# Side-chain replacements in a nanobody against an Agromyces addiction module component

The site on this addiction module component from Agromyces poses a mixed chemical problem: a binder must cover hydrophobic side chains on helices while accommodating acidic residues and exposed backbone in neighboring loops.

Target sequence: MGMTEDTAAGRVEIERWWPHLSIEAKHRLLAELDADLDAETVAEIESITGGAAPDRLTPAEQRFVITQIEAVD

Starting nanobody (VHH): QWQLVESGGGLVQAGGSLRLSCTASGFTTPILAEGWYRQTAGNEREWVAFITIGGSEIYADSVEGRFTISRDNAKNTVYLQMNSLKPEDTAVYYCAATAFDEDRYGFILYWGQGTPVTVSS

Folding the sequences together gives this model.
Amino acid sequence: MGMTEDTAAGRVEIERWWPHLSIEAKHRLLAELDADLDAETVAEIESITGGAAPDRLTPAEQRFVITQIEAVD
Amino acid sequence: QWQLVESGGGLVQAGGSLRLSCTASGFTTPILAEGWYRQTAGNEREWVAFITIGGSEIYADSVEGRFTISRDNAKNTVYLQMNSLKPEDTAVYYCAATAFDEDRYGFILYWGQGTPVTVSS
Repeated sequence: MGMTEDTAAGRVEIERWWPHLSIEAKHRLLAELDADLDAETVAEIESITGGAAPDRLTPAEQRFVITQIEAVD
Repeated sequence: QWQLVESGGGLVQAGGSLRLSCTASGFTTPILAEGWYRQTAGNEREWVAFITIGGSEIYADSVEGRFTISRDNAKNTVYLQMNSLKPEDTAVYYCAATAFDEDRYGFILYWGQGTPVTVSS
């Protein structure tokens, strides 16, 4: 039933949607970490979360994105 | 064969400045972001600063306002200007670059060999 406090309350953690973004959306986001997210990327996030998406990344979220990249020896 | 070649490290007095350089070559896809990590003995590498292909600059809190990252696309070179250096900035500084790897189907972080920086008090 109705909306729960969790789904109504706030910002969805980036860990829940970043792994599911298309390669194209990840590419665009990595190219401009400190800019407003474009409409296509926002729409993907909304589809993944079933709801809210951010307008732009916080500094902590920018750091998360940088750290999710697999290191090569 | 890709390469990241760092230079500019050395010994400097507290309050001084250094400029690190990193030249990239041999990457088969465009580099999306480049930057620097640093590591002190006995600790994990810590992120310092990155610049994206679109020009976004992002900094760790500990260096913001003192360090400036920039890129010269014609030379495939990223610079880290380190001002107002403190003894706690002493570390090995590693250049890093991220690009899409078609064989792994993912974004990969590539590392240089590191350049040591020592800031004496």

Every outcome here is calculated from a predicted structure, and nothing is measured. Numbering is sequential along each chain and follows no antibody scheme.

Initially, the binder's CDR1 lies against target His27 and Leu30, while CDR2 meets the target's Ala31–Asp34 stretch and Ile66. CDR3 spans the target's Ile23–Leu30 helix face and Ile69–Val72 loop.

## Trial 1: S56R and F107H

With S56R and F107H, the design ranks lower than the start, which remains the running best. Binder Ser56 originally hydrogen-bonds to the backbone of target Asp34, and binder Phe107 covers target Ile23, Lys26, His27 and Leu30. Histidine may be too polar there, but the variant has no reliable pose to separate the effects.

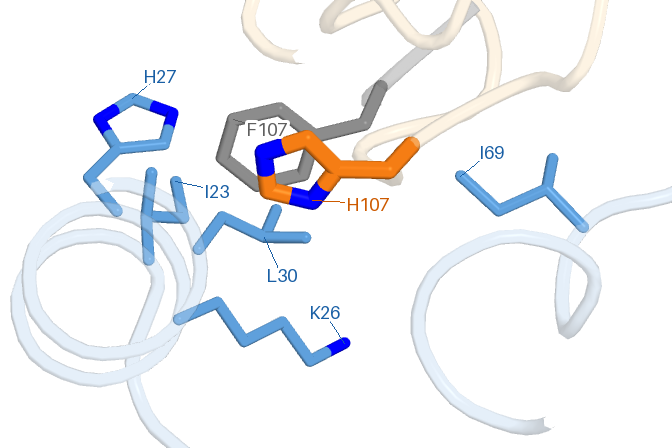
F107H beside target Ile23, Lys26, His27 and Leu30, with the old side chain gray, the new one orange and target residues blue. In every panel, a dashed line is a polar contact in that particular model; the discussion ignores those that don't recur across predictions.

## Trial 2: A33L and G106K

A33L and G106K are predicted to improve binding, and both carry forward. Neither original residue touches the target consistently. Now Leu33 in CDR1 reaches target Leu30, Leu33 and Ile66, while Lys106 in CDR3 forms a salt bridge with target Glu70. Added hydrophobic burial, charge pairing or both could explain the gain.

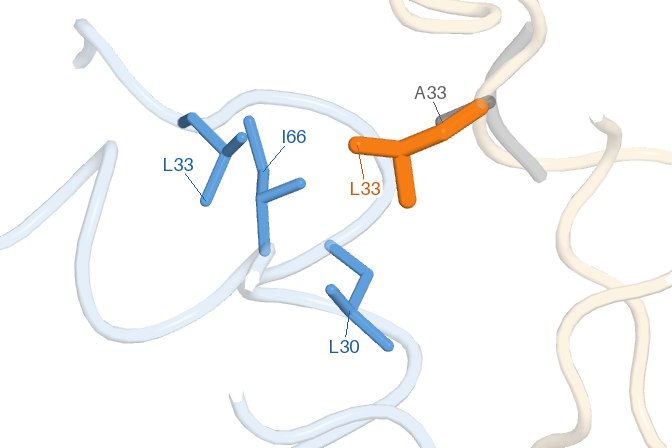
A33L with target Leu30, Leu33 and Ile66.

## Trial 3: I53L and I58V

I53L and I58V leave the ranking essentially unchanged, so neither is kept. In CDR2, Leu53 rests on target Ala31 as isoleucine does, and Val58 trades target Leu33 and Gln62 for Ile66. Both positions stay aliphatic, which may be why the pair is tolerated.

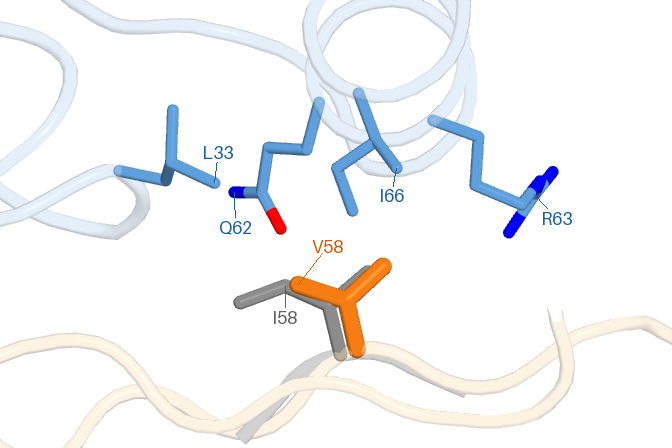
I58V with target Leu33, Gln62, Arg63 and Ile66.

## Trial 4: L33A and S56G

The modelled interface deteriorates with L33A and S56G. Returning to alanine removes the binder's contact from position 33 to the hydrophobic patch. Glycine at binder position 56 gives up serine's hydrogen bonds to target Glu32 and the Asp34 backbone. Either loss could matter, and the trial 2 design stands.

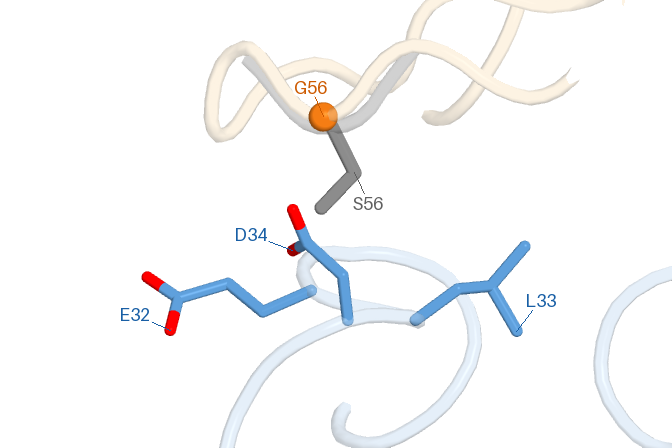
S56G with target Glu32, Leu33 and Asp34.

## Trial 5: I58V and F107L

The calculation disfavors I58V with F107L. Binder Phe107 spans target Ile23, Lys26, His27, Leu30 and Ile69, whereas leucine retains only Ile23. Binder Val58 shifts to target Ile66 as in the neutral trial 3, so reduced coverage at position 107 is the likelier cause.

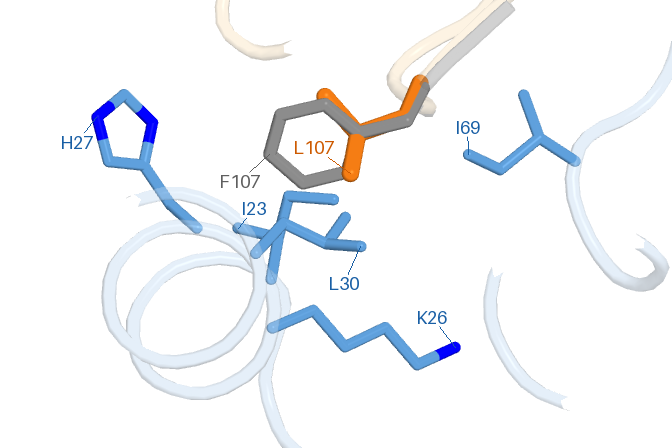
F107L with target Ile23, Lys26, His27, Leu30 and Ile69.

## Trial 6: T52S and F107P

T52S and F107P rank lower than the running best. Binder Ser52 keeps the hydrogen bond to the backbone of target Ala31 but, lacking threonine's methyl group, loses target Leu33. Binder Pro107 reaches only target Leu30 and may also constrain CDR3 unfavorably.

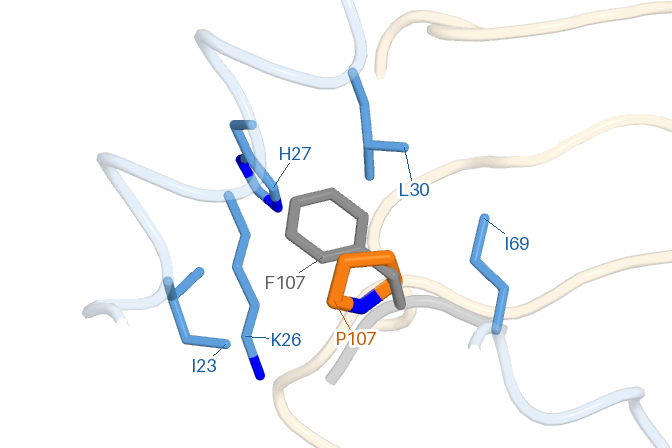
F107P with target Ile23, Lys26, His27, Leu30 and Ile69.

## Trial 7: L33Y and I58W

L33Y and I58W are predicted to impair binding severely. In the running best, binder Leu33 and Ile58 both lean on target Leu33. Large aromatic rings may crowd this shared space, although the variant's placement is too uncertain to show it.

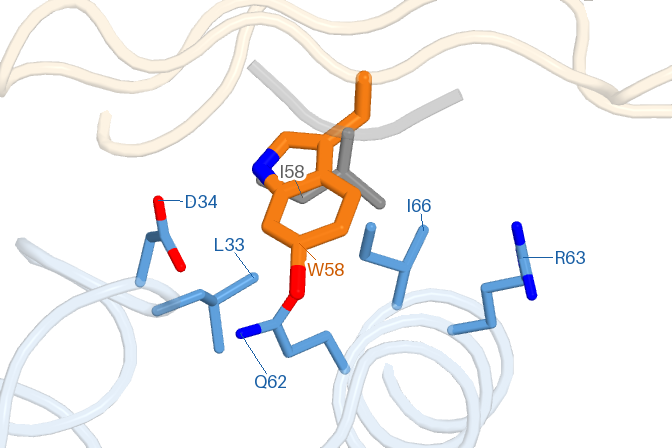
I58W with target Leu33, Asp34, Gln62, Arg63 and Ile66.

## Trial 8: I53L and F107I

With I53L and F107I, the modelled interface improves, giving a new running best. Binder Leu53 stays on target Ala31, and binder Ile107 holds target Ile23, Lys26, His27 and Leu30. An aromatic ring thus appears dispensable, and isoleucine's branching may suit this helix better than leucine's.

Elsewhere, the backbone of binder Tyr59 gains a hydrogen bond to target Arg63, and binder Arg104 meets target Val72 as binder Tyr110 leaves it. With several contacts shifting, neither replacement earns sole credit.

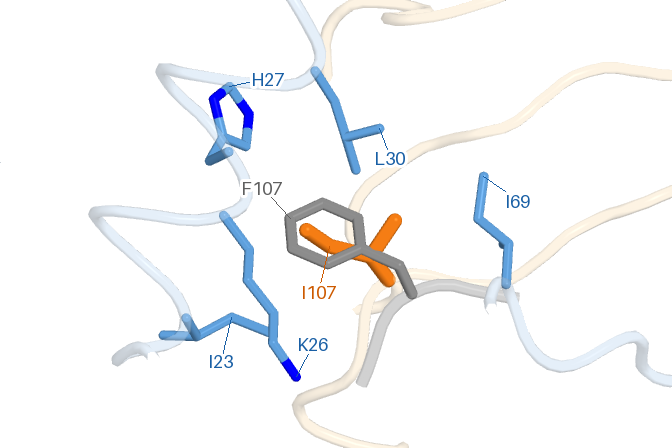
F107I with target Ile23, Lys26, His27, Leu30 and Ile69.

## Trial 9: L32R and I58V

L32R and I58V rank far lower. Binder Leu32 normally sits against target His27, Leu30 and Ala31, and binder Ile58 against target Leu33 and Ile66. No dependable pose emerges, but valine's earlier tolerance suggests that the main problem is arginine's charge on a largely nonpolar patch.

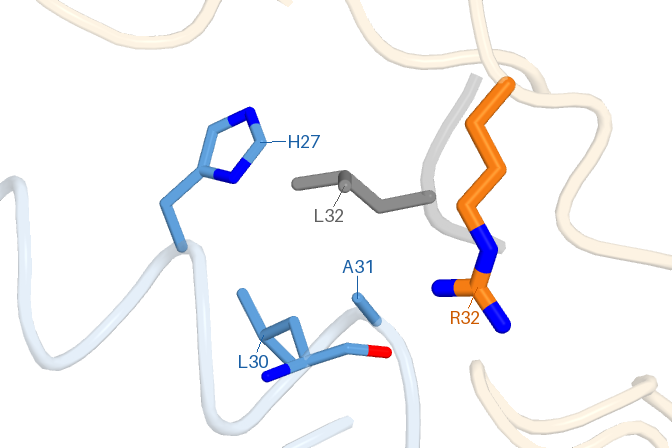
L32R laid onto the earlier design's pose, with target His27, Leu30 and Ala31.

## Trial 10: G54I and T98W

G54I and T98W are strongly disfavored by the calculation. In the running best, Gly54 in CDR2 makes a backbone hydrogen bond with target Ala31, and Thr98 in CDR3 touches target Ile69. Added bulk could disrupt either close approach, though the variant cannot be placed with confidence.

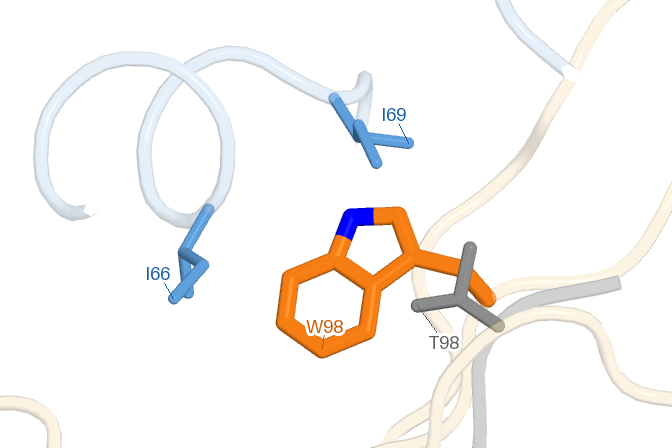
T98W with target Ile66 and Ile69.

## Trial 11: L32F and G54K

The modelled interface deteriorates sharply with L32F and G54K. Yet binder Phe32 retains target His27, Leu30 and Ala31, and binder Lys54 keeps the backbone hydrogen bond while also touching target Glu32. The contacts do not explain the drop; strain from enlarging either residue is one possibility.

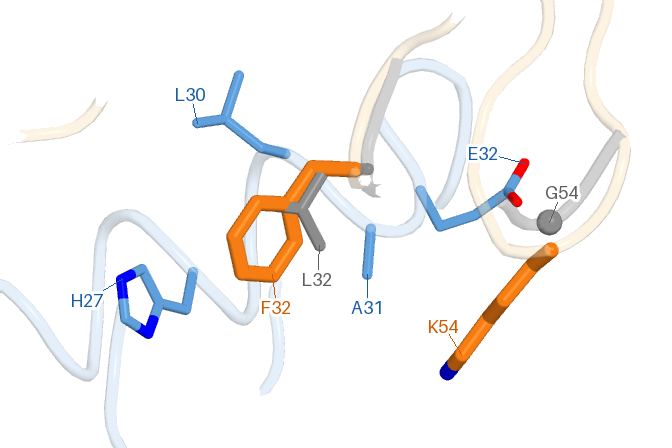
L32F and G54K with target His27, Leu30, Ala31 and Glu32.

## Trial 12: F50D and L109I

F50D and L109I are predicted to impair binding greatly. Binder Phe50 covers target Ile66, whereas aspartate hardly reaches it and brings charge to a hydrophobic spot. Binder Ile109 gains target Ile69 and keeps the backbone hydrogen bond with Glu70, but loses that with Val72. Hydrogen bonds from CDR2 to target Glu32 also disappear, so both replacements may contribute.

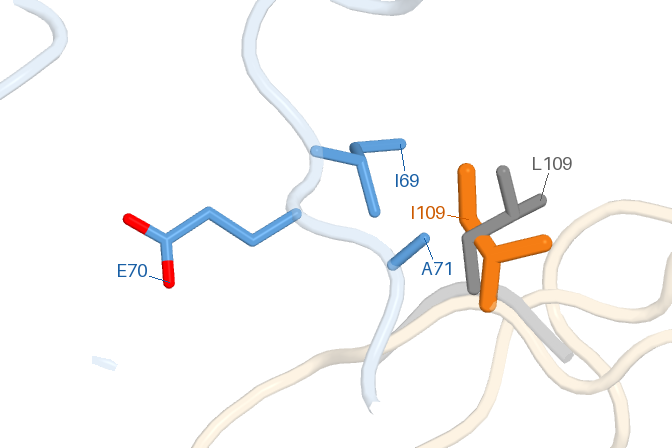
L109I with target Ile69, Glu70 and Ala71.

## Trial 13: I107P and I108V

I107P with I108V ranks far lower, leaving the trial 8 design in place. Binder Pro107 keeps target His27 and Leu30 but loses Ile23 and Lys26, while binder Val108 keeps target Val72 but loses Glu70. As in trial 6, proline covers less of the helix and may distort the loop.

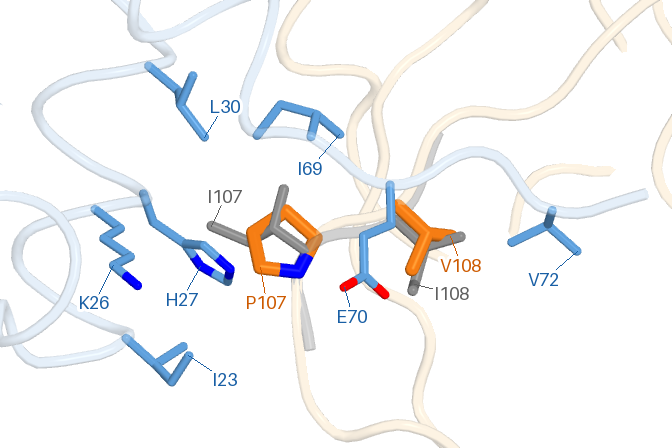
I107P and I108V with target Ile23, Lys26, His27, Leu30, Glu70 and Val72.

## Trial 14: F50I and I108V

The calculation favors F50I and I108V, and both join the running best. Binder Ile50 preserves nonpolar contact with target Ile66, and binder Val108 again touches only target Val72. Binder Leu33 gains target Leu30, binder Ile107 gains target Ile69, and binder Leu53 adds a backbone hydrogen bond with target Ala31, although binder Tyr59 loses its bond.

Smaller side chains may let the surfaces settle together. Valine's presence here also points to proline as the liability in trial 13.

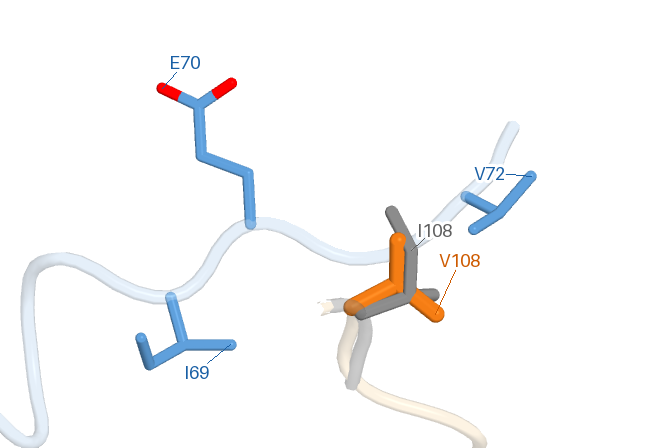
I108V with target Ile69, Glu70 and Val72.

## Trial 15: L33K and I107L

L33K and I107L rank far lower than the new running best, and yield no trustworthy pose. Lysine would put charge where binder Leu33 meets target Leu30 and Leu33. Binder Ile107 contacts target Lys26, His27, Leu30 and Ile69, which leucine misses in trial 5. Either replacement could be responsible.

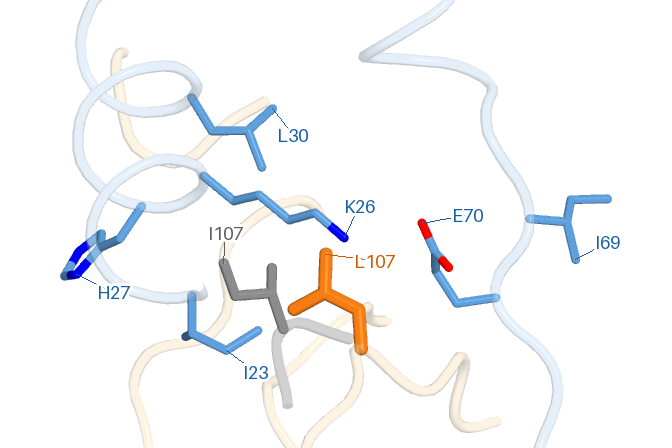
I107L with target Ile23, Lys26, His27, Leu30 and Ile69.

## Trial 16: L32W and L53F

With L32W and L53F, the modelled interface deteriorates markedly. Binder Trp32 still meets target His27, Leu30 and Ala31, while binder Phe53 touches Ala31 without the backbone hydrogen bond. Binder Thr52 loses its bond to target Glu32, and binder Ile107 leaves target Ile69. The larger rings may be displacing neighboring contacts.

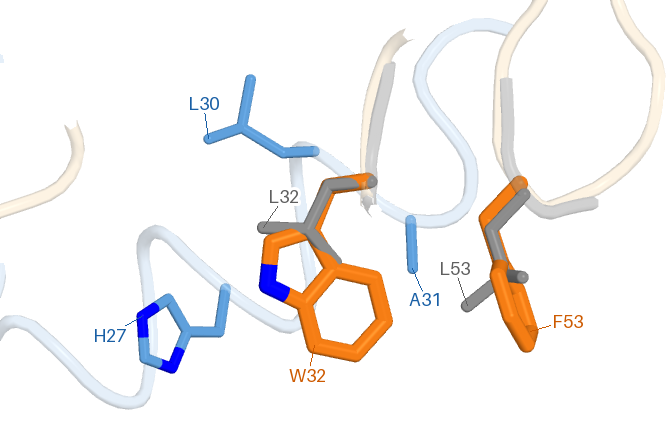
L32W and L53F with target His27, Leu30 and Ala31.

## Trial 17: I58T and V108I

I58T and V108I are heavily disfavored by the calculation. Binder Ile58 lies against target Leu33 and Ile66, whereas the smaller, polar threonine only grazes Gln62 and Ile66. Binder Ile108 keeps target Val72 and occurs in earlier running bests, so lost hydrophobic packing at position 58 is probably the larger cost.

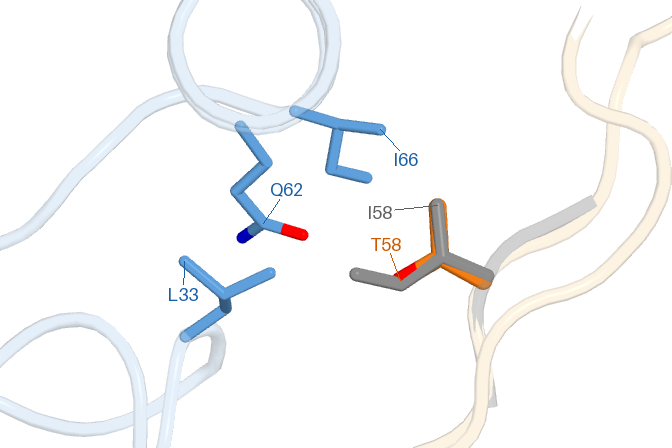
I58T with target Leu33, Gln62 and Ile66.

## The design carried forward

The overall best comes from trial 14 and carries A33L, F50I, I53L, G106K, F107I and I108V. It ranks far higher than the start, and its interface is predicted with confidence.

Final sequence: QWQLVESGGGLVQAGGSLRLSCTASGFTTPILLEGWYRQTAGNEREWVAIITLGGSEIYADSVEGRFTISRDNAKNTVYLQMNSLKPEDTAVYYCAATAFDEDRYKIVLYWGQGTPVTVSS

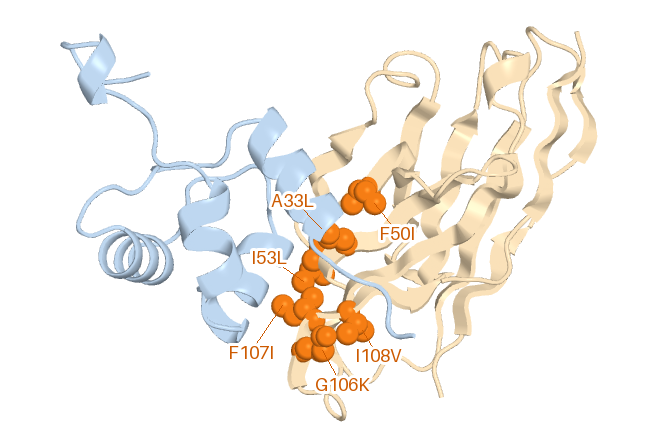
The final complex, with the target pale blue, the binder pale orange and side chains that differ from the start as orange spheres.

## What this target wants from a binder

The predictions favor medium-sized aliphatic side chains at the center of the interface. Binder Leu32, Leu33 and Ile107 cover the surface around target Leu30, while binder Ile50 and Ile58 join framework Trp47 on target Ile66. Shape seems to matter, since isoleucine at binder position 107 keeps helix contacts that leucine loses.

Around this center, the favored design pairs the backbones of binder Leu53 and Gly54 with target Ala31, and that of binder Leu109 with target Glu70, while binder Val108 rests on target Val72. The small polar binder residues Thr52 and Ser56 hydrogen-bond to target Glu32, and binder Asp61 forms a salt bridge with target Arg63. The bridge from binder Lys106 does not persist, so its value is uncertain.

Because replacements come in pairs, individual preferences remain inferences. The predictions argue against charge at binder positions 32, 33 and 50, aromatic bulk at 32, 33, 53, 58 and 98, large side chains at 54, threonine at 58, and proline, leucine or histidine at 107.